A nanobody against an AsnC/Lrp ligand binding domain

The binder covers a helix and a neighbouring strand of its target, an AsnC/Lrp ligand binding domain-containing transcription regulator from Thermoprotei. All structures and outcomes here come from a prediction model, and no binding is measured in the laboratory.

Target sequence: MRARKMVKGYILVSTKPGKEYEVASEIMKIPFVSDVDVTYGLWDIVVRVEAPSLSDLDKIISNIRTLKFIEQTATLISQEMS

Starting nanobody: QVQLQESGGGLVQPGGSLRLSCAASGDTSSIDFEGWYRQSPGKQRELVATINIQGLKLHVYSVKGRFTISRENAKNAWYLQMNSLKPEDTGVYYCHAELSSGDDSWGQGTQVTVSS

Structure prediction before any mutation:
């Protein structure tokens, strides 16, 4: 079986103030999440994802948006596929 | 059912180190996520560190670089290595497991006191 080409993306998340680590710990439970970084600035969390398909990426985005304390999300898809 | 027991707490001077251990017993195959929480006097229990199924670790900012969560699946155990301890780290530390059912399991807690 040849290695699958993965969709690389970043999901930027803003949360209710003071809930960043609670939200980050829940994001870590989602399949295909490869890194979670809590940041300063306009966005509170940067989520790195490596998903087998755009459909799987959409599932990750949907799962994040259903978490408590989410205010906004934005998705960046890498031009480099792996 | 899963039962959790912490060990390794105690009294230590600022700058010192402790290693906490969590031993799990019972239906340990149902444990999906492992973590450490702490509770300081007069405050709510708060996350310290967690580790997911793939081994990705999250540490809260106040302990990053000083504390490290690790897991030893063969022993049904996970650990918190605490270095460069500060008085602010004083509190009761609880190990935590989230089960495949969605239920949480908690240890009884171990006291960590950082004082000169």
């Amino acid at each position: 079986m040849r290695a699958r080409k993965m969709v690389k993306g970043y999901i930027l998340v803003s949360t209710k103030p003071g809930k960043e680590y609670e939200v980050a710990s829940e994001i870590m439970k989602i399949p295909f999440v490869s890194d979670v970084d809590v940041t300063y600035g306009l966005w509170d969390i940067v989520v790195r994802v490596e998903a087998p398909s755009l459909s799987d990426l959409d599932k990750i985005i949907s799962n994040i948006r259903t978490l408590k304390f989410i205010e906004q999300t934005a998705t960046l898809i890498s031009q480099e596929m792996s | 059912q899963v039962q959790l027991q912490e060990s390794g707490g105690g009294l230590v001077q600022p700058g010192g180190s402790l290693r906490l251990s969590c031993a799990a017993s019972g239906d340990t195959s149902s444990i999906d996520f492992e973590g450490w929480y702490r509770q300081s006097p007069g405050k709510q229990r708060e996350l310290v560190a967690t580790i997911n199924i793939q081994g990705l670790k999250l540490h809260v900012y106040s302990v990053k670089g000083r504390f490290t969560i690790s897991r030893e699946n063969a022993k049904n155990a996970w650990y918190l290595q605490m270095n460069s301890l500060k008085p602010e780290d004083t509190g009761v530390y609880y190990c935590h497991a989230e089960l495949s059912s969605g239920d949480d399991s908690w240890g009884q807690g171990t006291q960590v006191t950082v004082s000169s």

Numbering runs sequentially along each chain, without an antibody scheme. The target helix presents Tyr21, Ala24, Ser25, Glu26, Met28 and Lys29, followed by a loop carrying Pro31 and a strand carrying Ser34 and Asp35.

At the start, the binder's CDR2 residues Thr50, Asn52, Leu56 and Leu58 gather around the target's Met28, while framework residues Val60 and Tyr61 meet its Tyr21. The target's Lys29 touches Phe33 of CDR1 and forms a salt bridge with Glu98 of CDR3. Each variant is made from the best design so far, the incumbent, and compared with it.

What happens with Phe33Glu in CDR1 and Lys57Ile in CDR2? The variant ranks far worse. The binder's Phe33 packs against the target's Lys29, whereas Lys57 only grazes Met28. Glutamate could in principle pair with lysine, but it gives up a broad nonpolar surface. The model cannot place this variant reliably, so that explanation remains an inference.

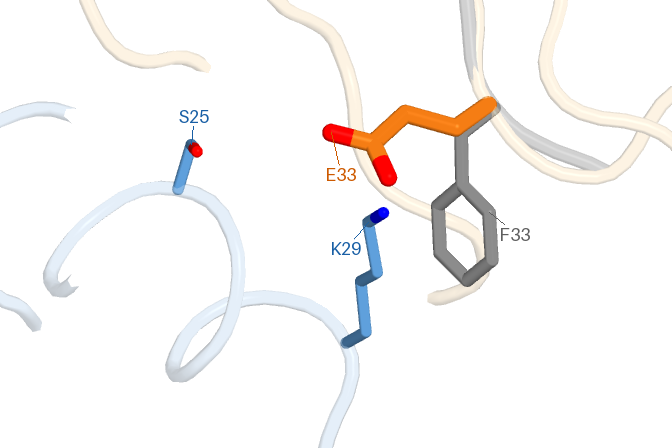
Phe33Glu is overlaid on the earlier design's pose near Ser25 and Lys29, with the old side chain gray, the new one orange and target residues blue. Each close-up shows one of several predicted models, with close polar atoms joined by dashes; a bond that most other predictions lack is treated as absent in the text.

How do Asn52Leu and Leu58Tyr fare together? They underperform badly in silico, leaving no trustworthy pose. The binder's Asn52 hydrogen-bonds to the backbone of the target's Met28, which a leucine side chain cannot do. Leu58 lies against the target's Tyr21, Ala24, Ser25 and Met28, where a tyrosine ring may be too bulky.

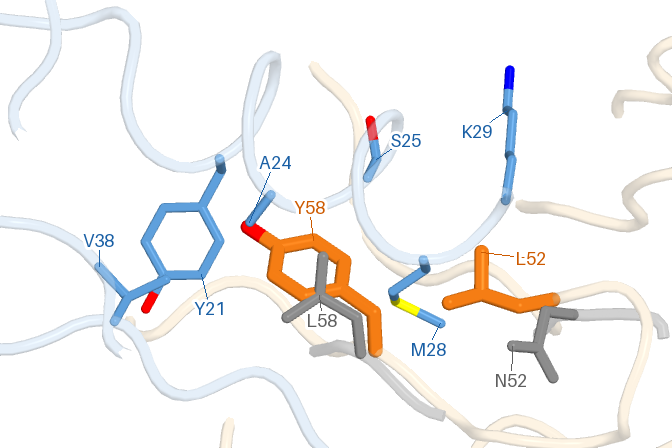
Asn52Leu and Leu58Tyr are laid onto the earlier pose beside the target's Tyr21, Ala24, Met28 and Lys29.

What about replacing two CDR2 leucines, with Leu56Tyr and Leu58Met? The result ranks far below the incumbent. In the starting design, Leu56 touches the target's Met28 and Asp35, and Leu58 flanks the same methionine. Both replacements remain largely hydrophobic, so shape may matter here, although the variant's placement is too uncertain to show how.

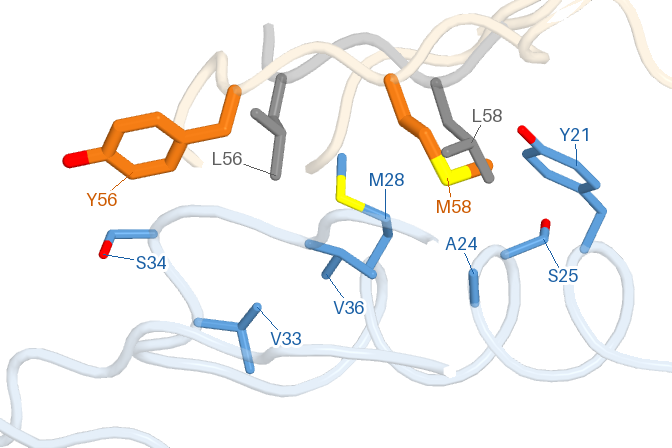
Leu56Tyr and Leu58Met appear with the target's Tyr21, Ala24, Met28 and Ser34.

What comes of Asp32Ile and Phe33Leu in CDR1? This variant outperforms the start in silico and becomes the incumbent. The binder's Asp32 has no steady target contact, but Ile32 packs against the target's Lys29, and Leu33 keeps the contact that phenylalanine makes there. Lysine has a long hydrocarbon stem beneath its charged tip, and covering that stem plausibly helps, even as the binder's Leu58 loses touch with Ser25. Neither substitution can be credited alone.

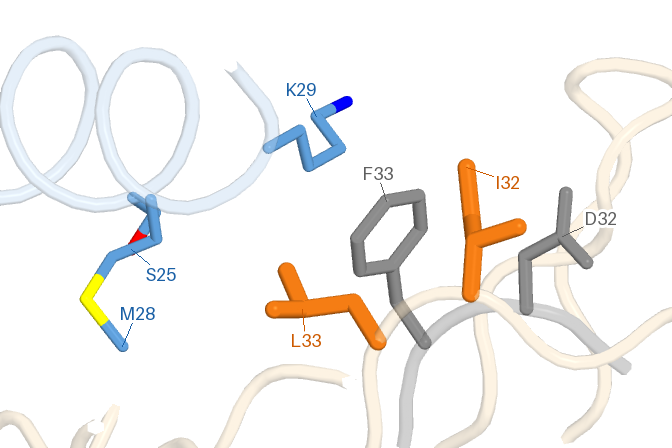
Asp32Ile and Phe33Leu are shown beside the target's Ser25, Met28 and Lys29.

Where do Ile51Pro in CDR2 and Glu98Asp in CDR3 leave the design? It ranks much worse, with no dependable pose. The binder's Glu98 packs against the target's Lys29 and forms a salt bridge with it, and the shorter aspartate may not reach as well. Ile51 hardly touches the target's Met28, but proline could distort the backbone between the contacting Thr50 and Asn52.

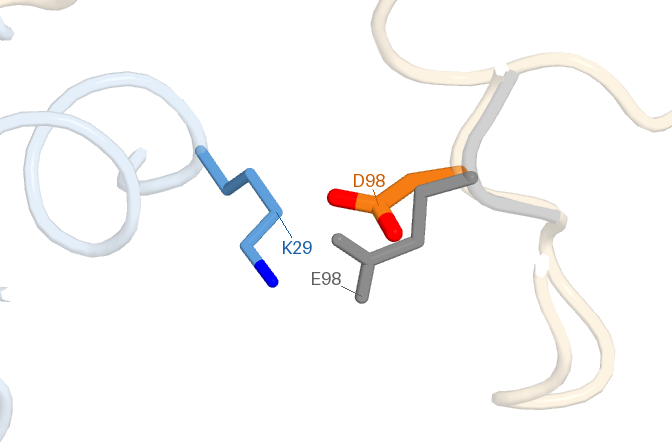
Glu98Asp is superimposed on the earlier pose next to the target's Lys29.

What is the effect of Gln54Trp in CDR2 and Leu99Phe in CDR3? The pair ranks better, and both substitutions are carried forward. The binder's Gln54 makes no lasting contact, whereas Trp54 rests on the target's Pro31. Aromatic faces pack well against proline rings, so this extension of the interface is a likely contributor. Position 99 has no steady target contact before or after, but an indirect effect cannot be excluded.

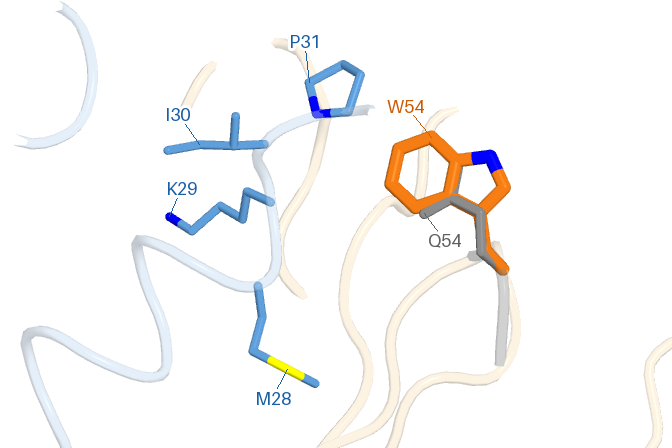
Gln54Trp is drawn with the target's Met28, Lys29, Ile30 and Pro31.

How does the incumbent respond to Asn52Tyr and Leu58Ser? The variant underperforms by a wide margin in silico and cannot be positioned with confidence. Tyrosine replaces the small amide that bonds to the backbone of the target's Met28. Serine probably offers too little nonpolar surface to cover the target's Tyr21, Ala24 and Met28 as leucine does.

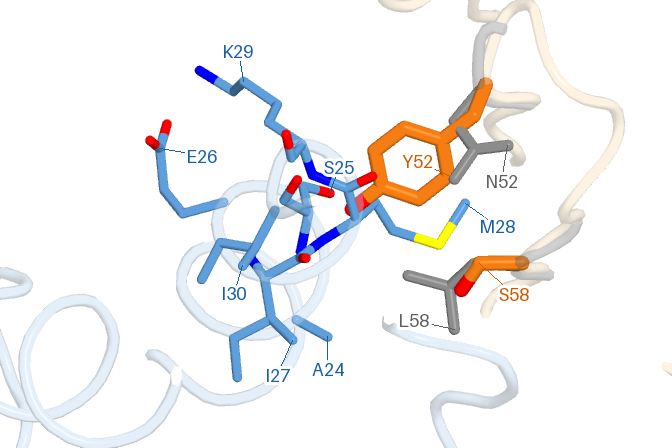
Asn52Tyr and Leu58Ser are overlaid on the earlier pose near the target's Ala24, Met28 and Lys29.

And Glu34Tyr in CDR1, combined with Leu56Val? This variant ranks about level with the incumbent, which stays. The binder's position 34 makes no steady contact with either side chain. Leu56 touches the target's Met28, Ser34 and Asp35, and the shorter valine keeps Met28 and Ser34. The binder's Thr50 and Asn52 also stop packing on Met28, so a compact aliphatic residue seems tolerable at 56 despite some lost contact.

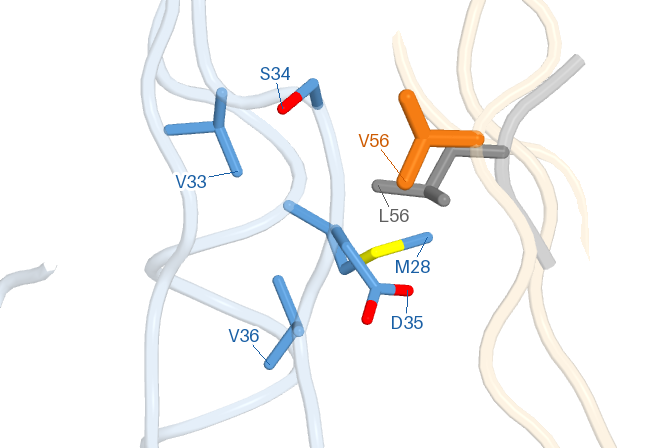
Leu56Val is shown with the target's Met28, Ser34 and Asp35.

What do Ile51Met and Leu56Tyr do? They rank far worse. The binder's position 51 still only brushes the target's Met28. Tyr56 keeps Ser34 but leaves Met28 and Asp35, and the binder's Thr50 also loses Met28. Since the valine variant sheds the Thr50 and Asp35 contacts without an evident cost, the separation of position 56 from Met28 is the more suspicious change.

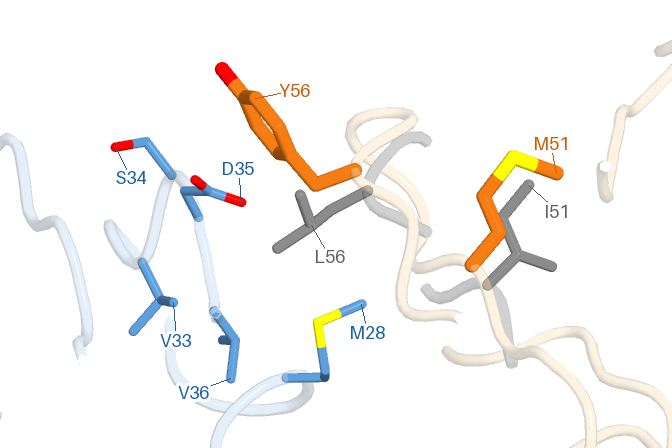
Ile51Met and Leu56Tyr appear near the target's Met28, Ser34 and Asp35.

What if Leu56Val comes with Asn52Trp? In silico, the combination underperforms heavily. No reliable pose emerges to compare with the incumbent's contacts around the target's Met28. Because valine is tolerated in another pairing, suspicion falls on tryptophan, which probably cannot fit where the binder's Asn52 bonds to the target backbone.

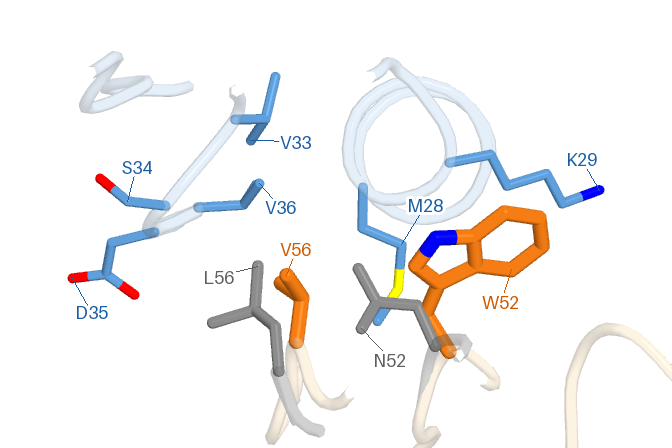
Asn52Trp and Leu56Val are drawn with the target's Met28, Lys29, Ser34 and Asp35.

How do Leu56Tyr and Leu58Met rank on the present incumbent? Far worse, as they do on the starting design, though now the contacts can be read. Tyr56 again retains only the target's Ser34, and the binder's Thr50 again loses Met28. Met58 keeps Ala24 and Met28 but trades Tyr21 for Val36. The repeated pattern suggests that tyrosine at 56 loosens the packing around the target's methionine.

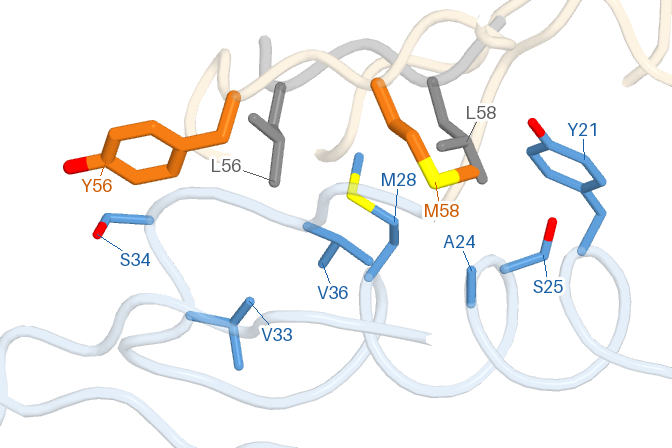
Leu56Tyr and Leu58Met are shown among the target's Tyr21, Ala24, Met28, Ser34 and Val36.

What follows from Leu56Asn with Leu58Tyr? The design falls far down the ranking, and its pose is unresolved. Both leucines pack against the target's Met28 in the incumbent. Asparagine is close to leucine in size but polar, so it may suit that sulfur-containing, hydrophobic side chain poorly, while tyrosine may crowd the helix.

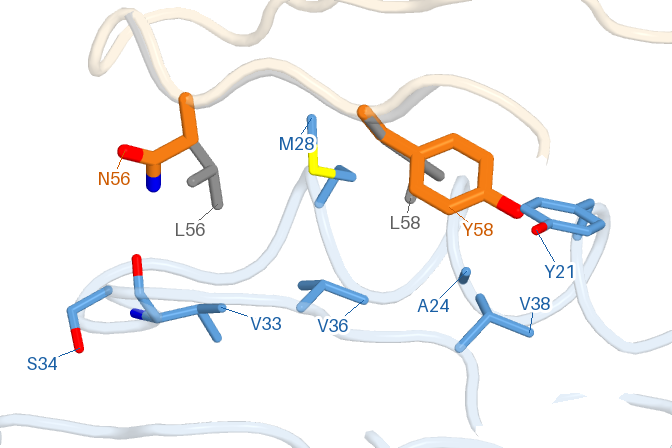
Leu56Asn and Leu58Tyr are laid onto the earlier pose by the target's Tyr21, Ala24, Met28 and Ser34.

How does Leu58Tyr do alongside Ile32Glu? This pairing also ranks much worse, without a credible pose. Glutamate puts a charge where the binder's Ile32 packs on the target's Lys29. Tyrosine at 58 fares poorly with each of its partners, however, so the result says little about glutamate itself.

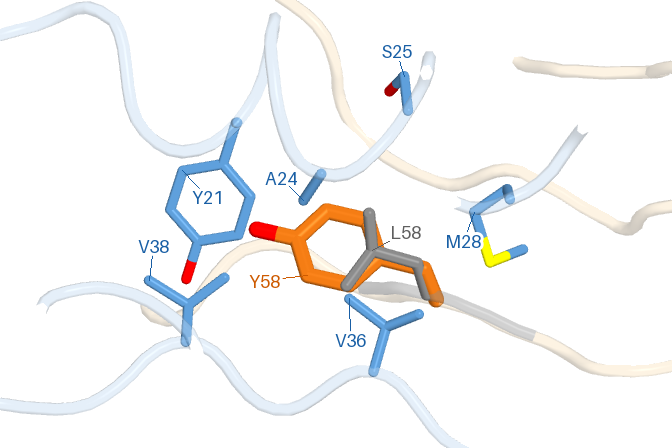
Leu58Tyr is superimposed on the earlier pose with the target's Tyr21, Ala24, Ser25 and Met28.

What is the outcome of Ile32His and Glu98Met? The variant greatly underperforms the incumbent in silico, and the model finds no convincing placement. Methionine removes the like-charge pairing of the binder's Glu98 with the target's Glu26, but also its salt bridge to Lys29. Histidine makes another partner of that lysine more polar. Any relief from repulsion appears too small to offset these changes.

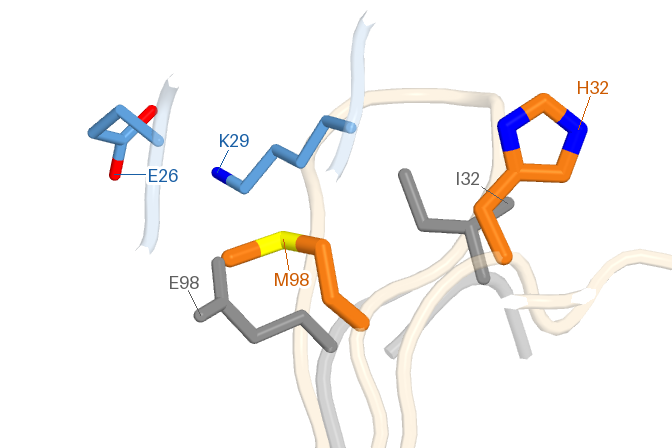
Ile32His and Glu98Met appear beside the target's Glu26 and Lys29.

Where does Leu56Met with Leu58Pro land? It ranks far beneath the incumbent, with an uncertain pose. Methionine at 56 might still reach the target's Met28. Proline at 58, however, constrains the backbone and probably cannot span the target's Tyr21, Ala24 and Met28 as leucine does.

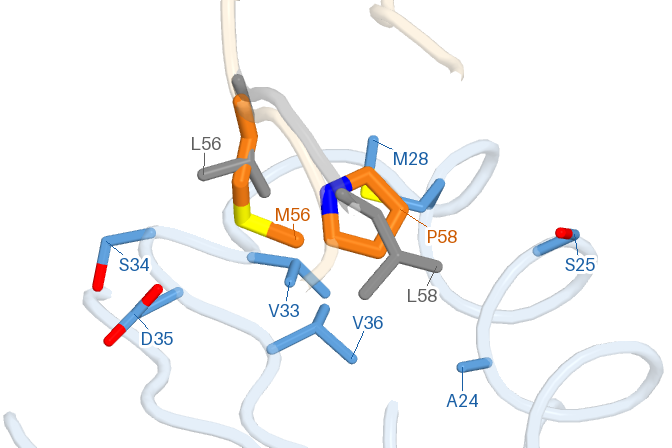
Leu56Met and Leu58Pro are overlaid on the earlier pose near the target's Ala24, Met28, Ser34 and Asp35.

What about Thr50Phe and Leu56Lys? Together they underperform severely in silico. Both binder positions touch the target's Met28 in the incumbent, and the variant yields no firm pose. Phenylalanine may overfill the threonine's space, and lysine brings a charge beside the methionine, even though the target's Asp35 is a possible partner.

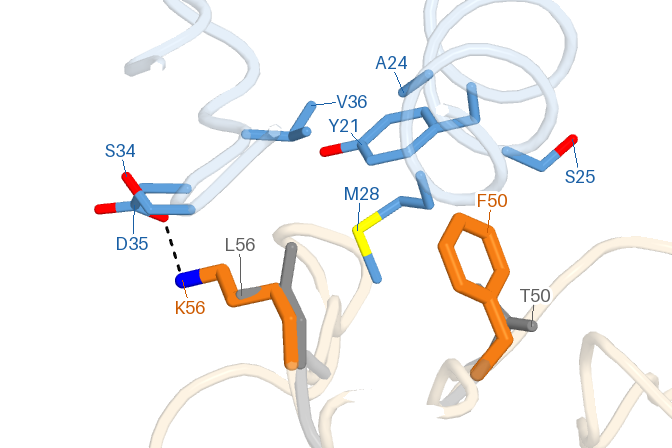
Thr50Phe and Leu56Lys are drawn with the target's Met28, Ser34 and Asp35.

How do Asn52Trp and Leu58Ile compare with the incumbent? They rank far worse and give no secure pose. Tryptophan again replaces the amide that bonds to the backbone of the target's Met28. Isoleucine branches closer to the backbone than leucine and may meet the target's Tyr21 and Ala24 differently, but its own effect cannot be separated.

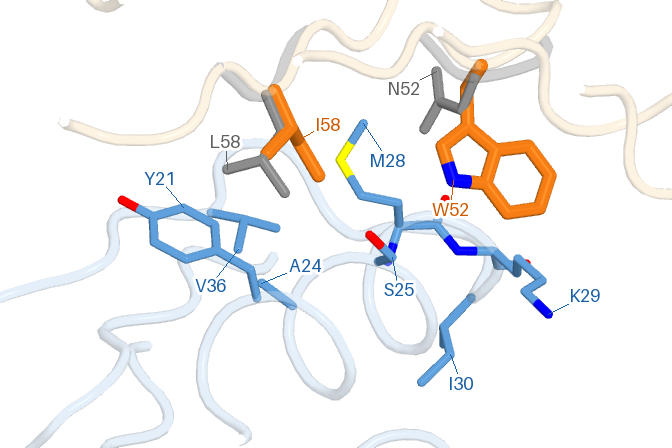
Asn52Trp and Leu58Ile are laid onto the earlier pose beside the target's Tyr21, Ala24, Met28 and Lys29.

The best design overall carries Asp32Ile, Phe33Leu, Gln54Trp and Leu99Phe. It ranks far better than the start, with moderate confidence in its predicted interface.

Final nanobody: QVQLQESGGGLVQPGGSLRLSCAASGDTSSIILEGWYRQSPGKQRELVATINIWGLKLHVYSVKGRFTISRENAKNAWYLQMNSLKPEDTGVYYCHAEFSSGDDSWGQGTQVTVSS

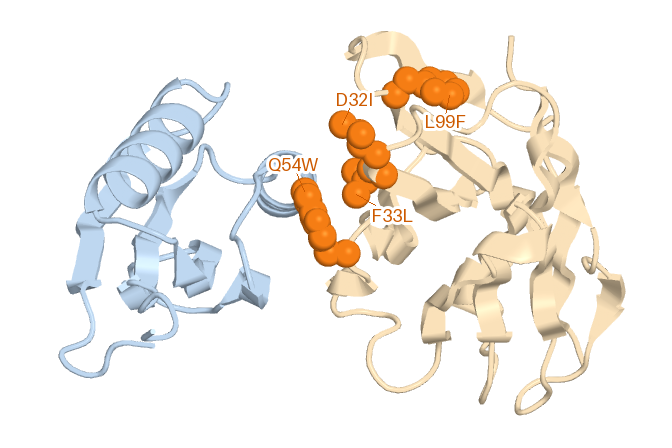
The final complex shows the target in pale blue and the binder in pale orange, with side chains that differ from the start as orange spheres.

For this target, the predictions favor a close, mostly aliphatic fit around Met28, supplied by the binder's Leu33, Thr50, Leu56 and Leu58, with Asn52 hydrogen-bonding to its backbone. Valine appears acceptable at 56. The target's Lys29 is best served by nonpolar residues at binder positions 32 and 33 and a salt bridge from Glu98. An aromatic ring at 54 covers the target's Pro31, while the binder's Leu47, Leu58 and Val60 pack on Tyr21 and its Tyr61 adds a backbone hydrogen bond there.

Because the substitutions come in pairs, these preferences are inferences. The predictions argue against replacing Asn52, Leu58 or Glu98, against aromatic or polar residues at 56, and against added bulk at 50 or proline at 51 and 58. They favor keeping the cluster around the target's Met28 intact and adding nonpolar contact at its edges.